# Reading a minibinder's interface with UreE

The binder covers a surface of the urease accessory protein UreE from Acidobacteriota, formed by the strand at the start of the target sequence and by neighbouring strands that carry exposed arginines.

Target, possibly one domain of the protein: MLPVFKSLPIADRTWREPDLPPTCRAYTRDMITLGWEERLKVRGRRRSDGGVEFGTSLPRGTQLRGGDCLVIDALRLIITVRERPEPVFVLRPLASQEWALLAYHIGNRHLPLMVADDGLVCPEVPGVELLLQQYGIAFVRETRPFTPATAPIDHQH

Starting minibinder, 66 residues: MKKKFYIEVEYLKFNKETGEVEVVGFGFPETENKPRELLVFEATILKKNLPEEMKKLIEEVEKRLQ

The two are predicted to dock like this:
């Protein structure tokens, strides 16, 4: 056995573009294209679209969004997240009551859901198509970025 | 300060023709400390040199993929 080891630099938080530190304004720019499940992973090894290897160690509960920036000072690099278009089901209910009932049924099954301007969106994951068919819910297949609705409301001080 | 480690195996590949198992992964401290670097590791190990329980696991996976 001849093991190989290497160290990668880490991004440990996200930034929105207007909030980027002035010290990194001259950094090189790159992008990383990630699907919704990859954007939920707070720890891991990453490779940018430009081929740069790095790690992430983000705060628990972080969900990377399109336009989020990862700053790697050791490489003088800013990496902007792009959301990968993915297979989804789009439901287009006609009335407010239908919107509410559909969202309730999907949420009650703990399935991922996004509320978009043009409808309710679910990714193509196990269980979703069967549920839609069981309830006779009309849907279309599309390819678009997906960001699931996030965690329950926490207590406030 | 507690020293704990997080180690994740990204993949384990078995090459049936050579009997080799490739293991690739990464690690860093698991505590609230913000690690400065992530350690990447890669190794190639002959299956026959793995612990018996790992050999059994690989063999069971092969069986189920048939």
């Amino acid at each position: 056995m001849l093991p190989v080891f290497k160290s990668l630099p880490i991004a440990d938080r996200t930034w929105r573009e207007p909030d980027l530190p002035p010290t990194c304004r001259a950094y090189t720019r790159d992008m990383i294209t990630l699907g919704w499940e990859e954007r939920l992973k707070v720890r891991g090894r990453r490779r940018s679209d430009g081929g740069v290897e790095f790690g992430t160690s983000l705060p628990r509960g972080t969900q990377l969004r399109g336009g989020d920036c990862l700053v790697i000072d050791a490489l003088r690099l800013i990496i902007t997240v792009r959301e990968r278009p993915e297979p989804v089901f789009v439901l287009r209910p006609l009335a407010s009551q239908e919107w509410a009932l559909l969202a309730y049924h999907i949420g009650n099954r703990h399935l991922p859901l996004m509320v978009a301007d043009d409808g309710l969106v679910c990714p193509e994951v196990p269980g979703v198509e069967l549920l839609l068919q069981q309830y006779g819910i009309a849907f279309v297949r599309e390819t678009r970025p997906f960001t699931p609705a996030t965690a329950p409301i926490d207590h406030q001080h | 300060m507690k020293k704990k480690f997080y180690i994740e195996v990204e993949y384990l590949k078995f090459n049936k023709e050579t009997g080799e198992v490739e293991v690739v992964g990464f690690g860093f401290p698991e505590t609230e400390n913000k690690p400065r670097e992530l350690l990447v590791f890669e190794a190639t190990i002959l299956k026959k040199n793995l612990p018996e329980e790992m050999k059994k696991l690989i063999e069971e996976v092969e069986k189920r993929l048939q």

The binder's third strand pairs with target Val4, Lys6 and Leu8 through backbone hydrogen bonds, while its first two strands face target Lys41, Arg43 and Arg45. All structures and outcomes here are computed, not measured in an assay. Each step makes swaps in the running best, initially the starting design, and is judged against it.

## 1. E8L+F28Y+E30Q+K34R

Binder Glu8 and Glu30 form salt bridges with target Lys41 and Arg43. Binder Phe28 rests against target Arg43 and Ser57, and binder Lys34 against target Asp12. Are these swaps favourable or unfavourable for binding?

Prediction: Unfavourable. The complex has no dependable pose. Removing two acids opposite a basic surface is a plausible cause.

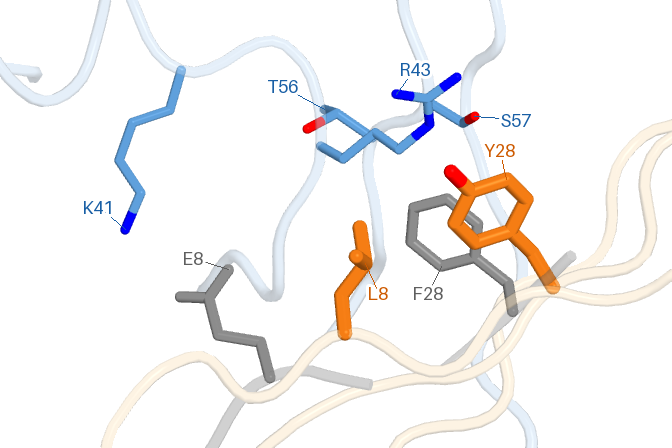
F28Y and E8L near target Lys41, Arg43 and Ser57, with old side chains gray, new ones orange and target residues blue. Only one of the repeated predictions is pictured each time, with dashes for its possible hydrogen bonds; the description keeps to bonds found in a majority of the models.

## 2. E37G+L38F+V40L+I45V

Along the binder's third strand, Glu37 touches target Ser7, Leu38 meets target Leu8 and Ile10, Val40 meets target Lys6, Leu8 and Arg45, and Ile45 grazes target Met1. Would these swaps hurt binding?

Prediction: Yes, they should. The binder's placement becomes uncertain. Glycine may loosen the strand, or phenylalanine may crowd the interface.

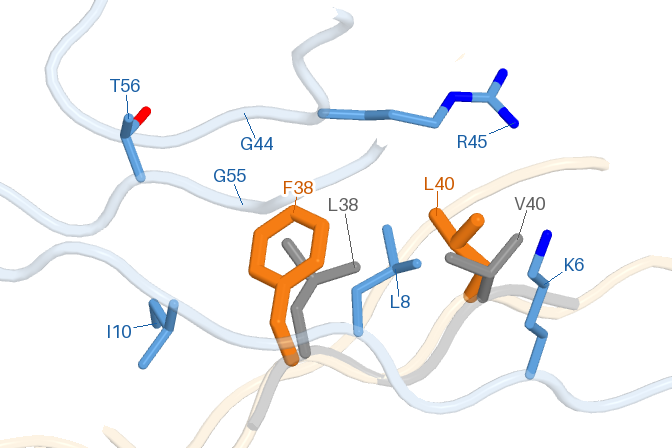
L38F and V40L beside target Lys6, Leu8, Ile10 and Arg45.

## 3. L39H+A43E

On the same strand, binder Leu39 lies against target Phe5 and binder Ala43 against target Pro3. Is this a better, worse or equivalent binder?

Prediction: A worse binder, with no reliable pose. Both swaps put polar groups against nonpolar rings, which probably suits this patch poorly.

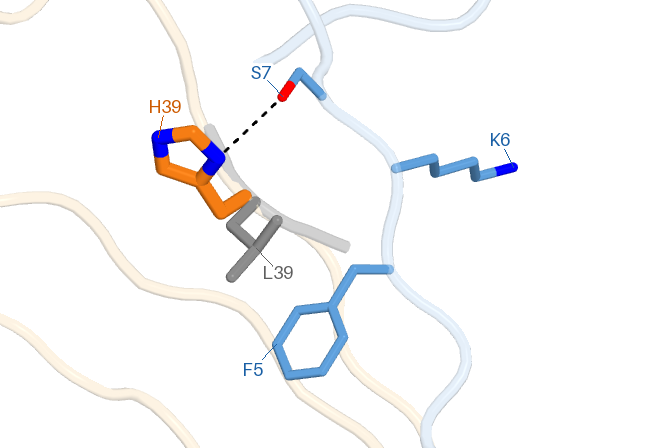
L39H beside target Phe5, Lys6 and Ser7.

## 4. F28L+R36K+L38M+V40G

Binder Phe28 touches target Arg43 and Ser57, and binder loop residue Arg36 brushes target Leu8 through Ile10. Binder Leu38 and Val40 both pack and hydrogen-bond along the target strand. Favourable or unfavourable?

Prediction: Unfavourable. No convincing complex emerges. Gly40 is a suspect, since glycine offers no side chain for packing and favours strands poorly.

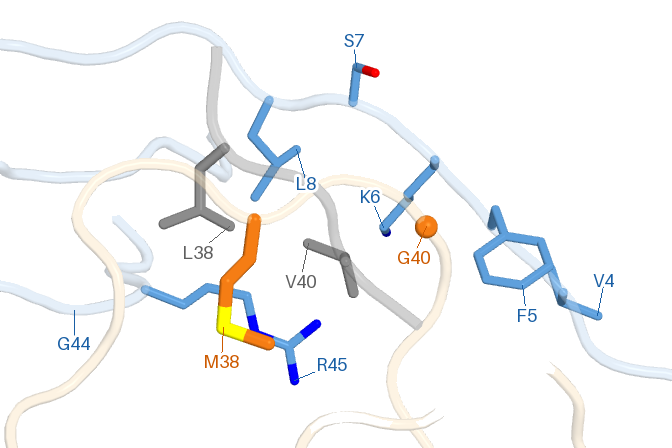
L38M and V40G, overlaid on the earlier pose, near target Lys6, Leu8 and Arg45.

## 5. K34G+L38R

Binder Lys34 reaches from a loop to target Asp12, while binder Leu38 nestles against target Leu8 and Ile10. Would this pair weaken binding?

Prediction: Yes, it is expected to. The pose is uncertain. Arg38 would bring positive charge to a nonpolar spot near the target's own arginines, a likely mismatch.

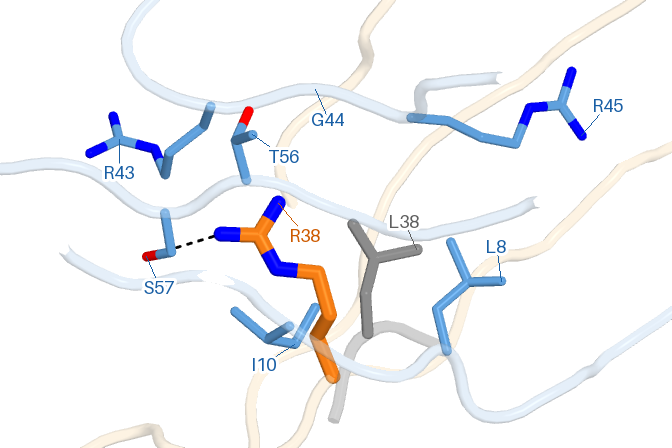
L38R among target Leu8, Ile10, Arg43 and Arg45.

## 6. F28L+L38M+V40L+R64E

Binder Phe28 contacts target Arg43 and Ser57, binder Leu38 contacts target Leu8 and Ile10, and binder Val40 contacts target Lys6, Leu8 and Arg45. Arg64, in the binder's helix, has no lasting partner on the target. Better, worse or equivalent?

Prediction: A better binder, and all four swaps enter the running best. Binder Leu28 and Leu40 keep their predecessors' partners, and Glu64 makes no stable contact. Binder Met38 retains the backbone bond and packing with target Leu8, leaves Ile10, and reaches Gly44, Arg45 and Gly55.

Elsewhere, binder Phe26 gains target Arg43 and binder Arg36 gains target Ile10, while binder Lys34 and Pro35 let go. Flexible methionine may fit the space over the target's glycines, but no swap is isolated. Step 4 shares F28L and L38M, so their company evidently matters.

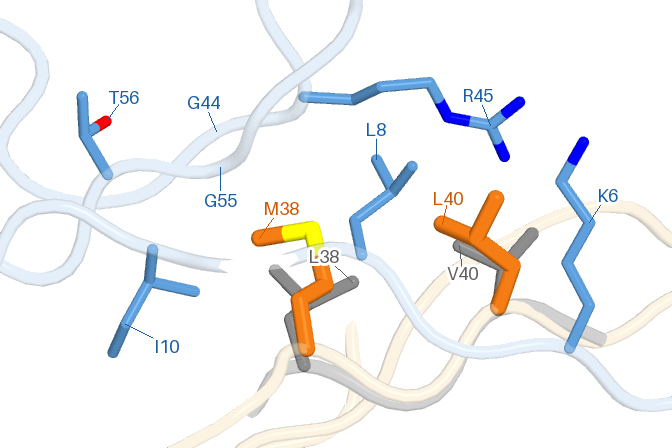
L38M and V40L beside target Leu8, Gly44, Arg45 and Gly55.

## 7. L12M+E59K

Neither Leu12, in the binder's first strand, nor Glu59, in its helix, holds a steady contact with the target. Is changing them favourable or unfavourable?

Prediction: Strongly favourable, and both swaps join the running best. Neither new residue engages the target. However, binder Leu57 now meets target Met1 and Pro3, and binder Glu60 meets that proline too. Binder Arg36 and Met38 lose their packing with target Ile10 and Leu8, respectively. The helix may settle differently, but the contacts do not explain how these swaps act.

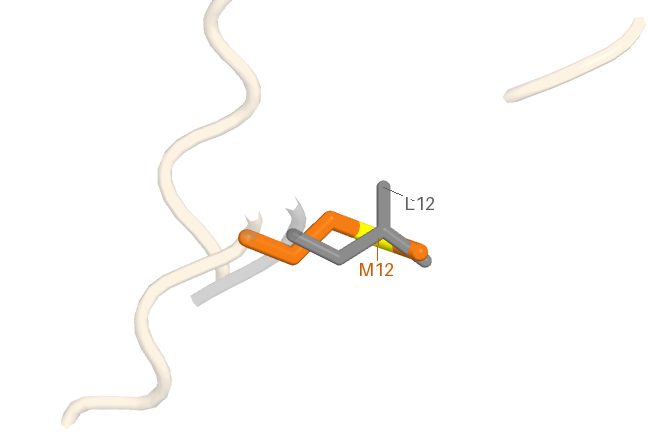
L12M, with no target residue close enough to draw.

## 8. F26Y+E37L+L40A+E42D

Binder Phe26 covers target Arg43 and Gly44, and binder Glu37 touches target Ser7. Binder Leu40 sits among target Lys6, Leu8 and Arg45, and binder Glu42 shares a backbone bond with target Val4. Would these swaps hurt?

Prediction: Yes, badly. No trustworthy pose remains. Alanine probably leaves a gap, and aspartate is a poor strand former, so both could undermine the pairing.

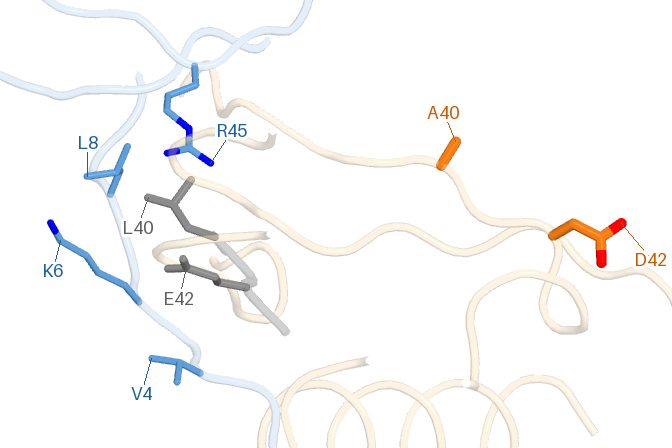
L40A and E42D, overlaid on the earlier pose, near target Val4, Lys6, Leu8 and Arg45.

## 9. V24A+F26M+E30A+E37A

Binder Val24 skims target Arg45, binder Phe26 lies over target Arg43 and Gly44, and binder Glu37 meets target Ser7. Binder Glu30 now has no steady target contact. Better, worse or equivalent?

Prediction: A much worse binder, whose position is unresolved. Losing a flat ring over the target's arginine and glycine may matter, as may losing two negative charges.

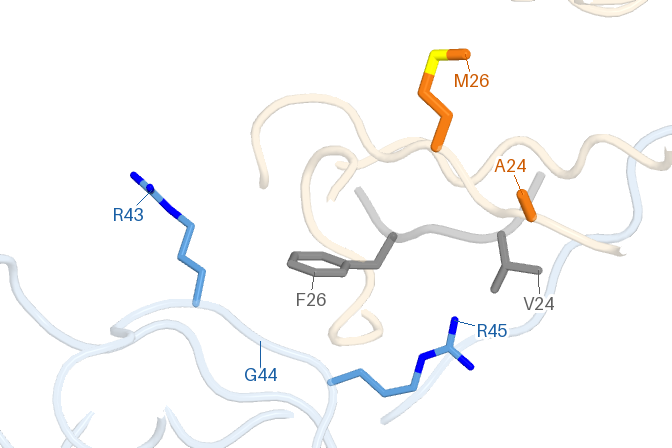
F26M and V24A, overlaid on the earlier pose, near target Arg43, Gly44 and Arg45.

## 10. M38L+L40G

Binder Met38 reaches target Gly44, Arg45 and Gly55, and binder Leu40 packs with target Lys6, Leu8 and Arg45. Are these swaps favourable or unfavourable?

Prediction: Strongly unfavourable. Both backbone bonds survive, but binder Gly40 packs against nothing, and binder Leu38 touches target Ile10 and Gly55 while missing Gly44 and Arg45. The salt bridge from binder Glu8 to target Lys41 also disappears. Strand pairing appears to need side-chain packing to support it.

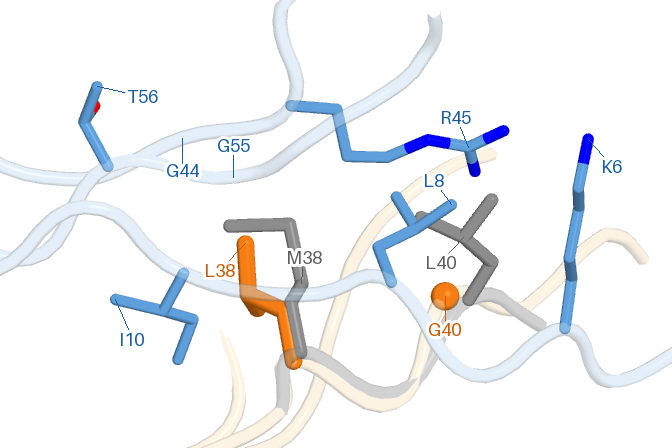
M38L and L40G near target Leu8, Ile10, Arg45 and Gly55.

## 11. F26W+N49K

Binder Phe26 rests on target Arg43 and Gly44, while Asn49, in a binder loop, has no regular target contact. Would this pair hurt binding?

Prediction: No, there is likely no real effect, and the running best stays. Binder Trp26 covers the same two residues, and Lys49 stays clear of the target. There seems to be room for a larger ring, but it finds no new partner.

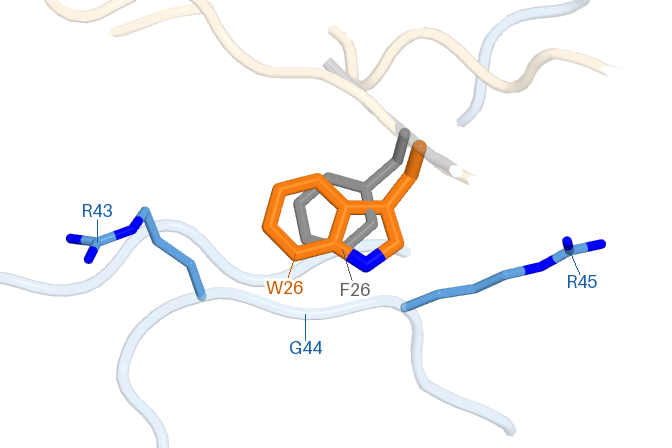
F26W beside target Arg43, Gly44 and Arg45.

## 12. M38F+L39A

Binder Met38 fits against target Gly44, Arg45 and Gly55, and binder Leu39 leans on target Phe5. Better, worse or equivalent?

Prediction: A far worse binder, with no settled pose. As in step 2, a rigid ring may fit poorly at position 38, though alanine's reduced reach toward target Phe5 could equally be responsible.

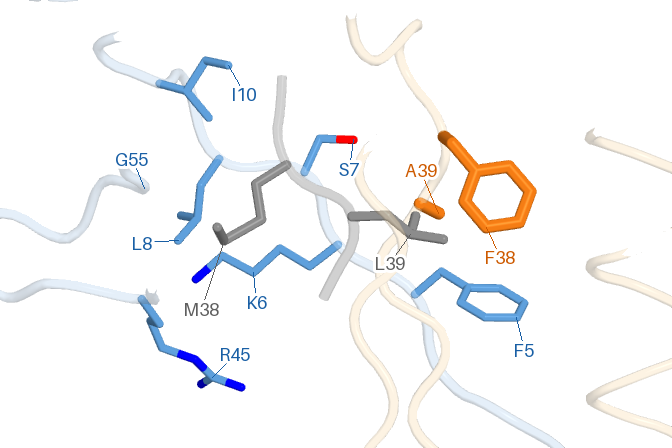
M38F and L39A, overlaid on the earlier pose, near target Phe5, Arg45 and Gly55.

## 13. E8I+E60Q

Binder Glu8 pairs with the charge of target Lys41, and binder Glu60 touches target Pro3 from the helix. Favourable or unfavourable?

Prediction: Very unfavourable. The binder cannot be placed reliably. Isoleucine cannot form the salt bridge, echoing step 1, although the second lost acid may contribute.

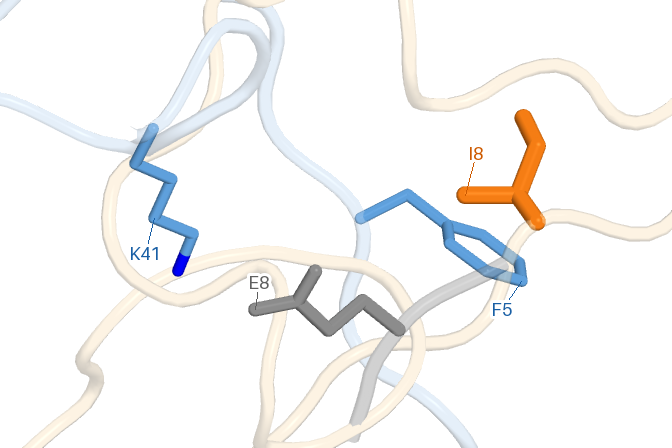
E8I, overlaid on the earlier pose, near target Phe5 and Lys41.

## 14. R36D+A43Y

Binder Arg36 now makes a backbone hydrogen bond with target Ile10, and binder Ala43 tucks against target Met1 and Pro3. Would these swaps weaken binding?

Prediction: Yes, severely. The pose is no longer dependable. Tyrosine may be too bulky for alanine's place, or the charge reversal may disturb the binder's loop.

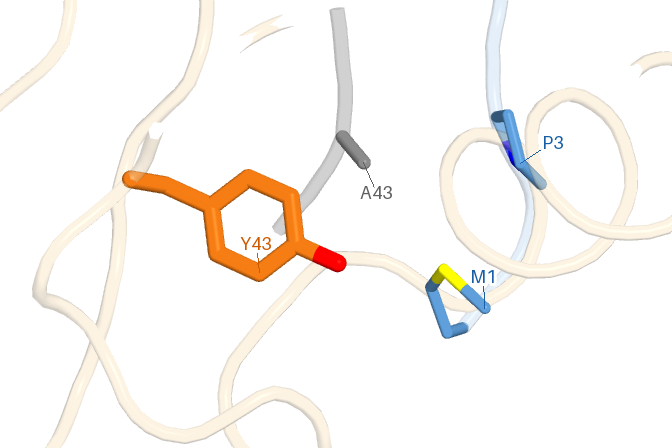
A43Y, overlaid on the earlier pose, beside target Met1 and Pro3.

## 15. E8D+L57V

Binder Glu8 bridges to target Lys41, and binder Leu57 presses against target Met1 and Pro3. Better, worse or equivalent?

Prediction: A much worse binder, lacking a credible pose. Both swaps keep the chemistry but shorten the side chain, so reach may matter. Valine also suits a helix less well than leucine.

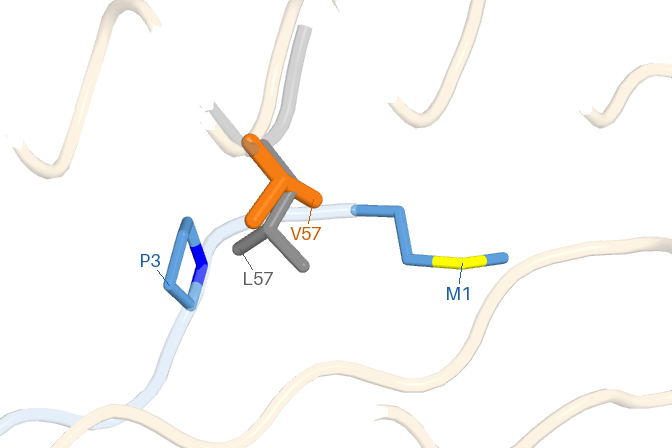
L57V beside target Met1 and Pro3.

## 16. A43M+E60K+V61A+E64H

Binder Ala43 touches target Met1 and Pro3. In the binder's helix, Glu60 meets target Pro3, while Val61 and Glu64 now lie against target Phe5. Favourable or unfavourable?

Prediction: Strongly unfavourable. Binder Met43 keeps only target Pro3, and binder Lys60 shifts to target Phe5, which binder Ala61 scarcely reaches. Binder His64 has no stable contact, and binder Ile45 and Leu57 both lose target Met1.

There are gains: binder Glu37 hydrogen-bonds to target Ser7, and binder Met38 and Leu57 pick up target Leu8 and Phe5, respectively. These apparently cannot offset the looser fit around the start of the target chain.

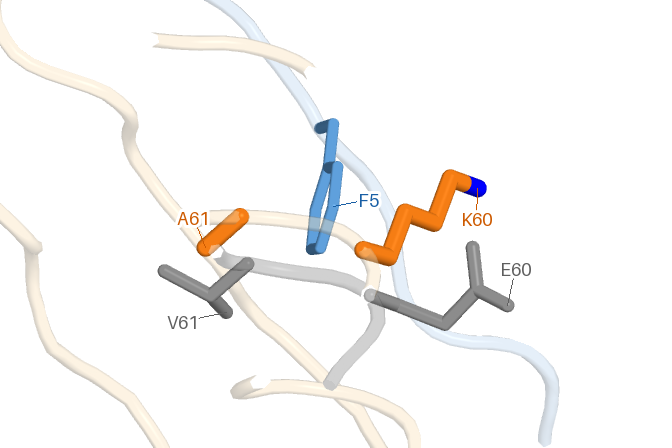
E60K and V61A beside target Phe5, with the old binder overlaid on the new pose.

## 17. E8Y+K56D

Binder Glu8 holds its salt bridge to target Lys41, and binder helix residue Lys56 just grazes target Met1. Would this pair hurt binding?

Prediction: Yes, it should. Binder Tyr8 packs against and hydrogen-bonds to target Arg43, while binder Tyr6 loses that arginine. Binder Asp56 still only grazes target Met1, and binder Met38 gains target Ile10. The new tyrosine seems to replace an existing contact at the price of a salt bridge.

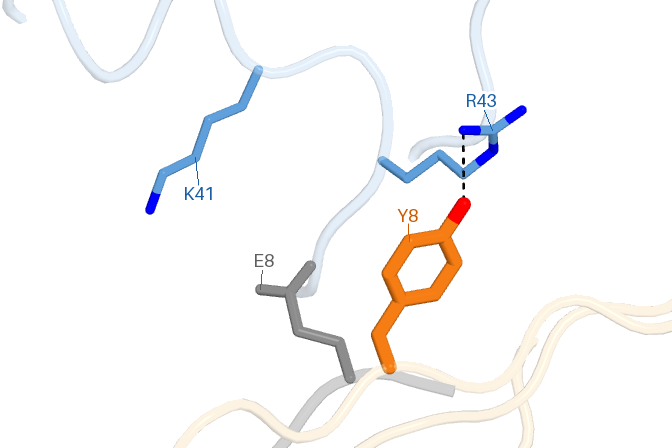
E8Y beside target Lys41 and Arg43.

## What this target wants

The overall best comes from step 7 and carries L12M+F28L+L38M+V40L+E59K+R64E. It is predicted to bind far better than the start, with a confidently modelled interface.

Final design: MKKKFYIEVEYMKFNKETGEVEVVGFGLPETENKPREMLLFEATILKKNLPEEMKKLIKEVEKELQ

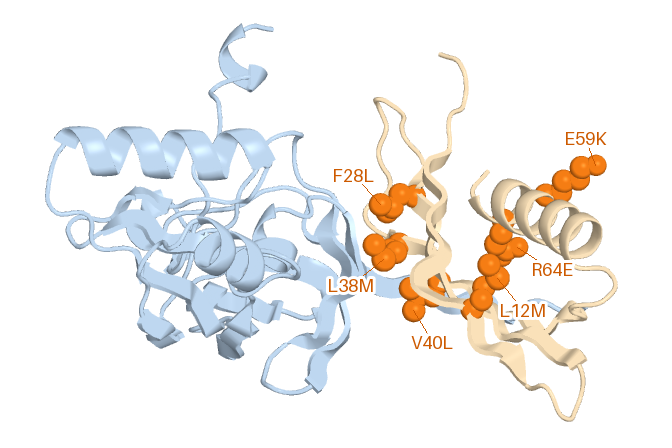
The final complex, with the target pale blue, the binder pale orange and side chains that differ from the start as orange spheres.

Every step combines swaps, so preferences at single positions are inferences. The predictions favour a binder strand paired with target Val4, Lys6 and Leu8 and backed by nonpolar side chains: flexible Met38, space-filling Leu40, and Leu39 and Phe41 against target Phe5. At the start of the target chain, they favour a small binder Ala43, with binder Leu57 and Val61 packing from the helix.

Against the target's basic patch, they favour binder Glu8 and Glu10 for salt bridges to target Lys41 and Arg45. Binder Tyr6, Leu28 and an aromatic at 26, phenylalanine or tryptophan, cover target Arg43.

The predictions argue against designs that put glycine or alanine at binder position 40, phenylalanine or arginine at 38, or bulk at 43, or that give up Glu8 or shorten the side chains facing target Met1, Pro3 and Phe5.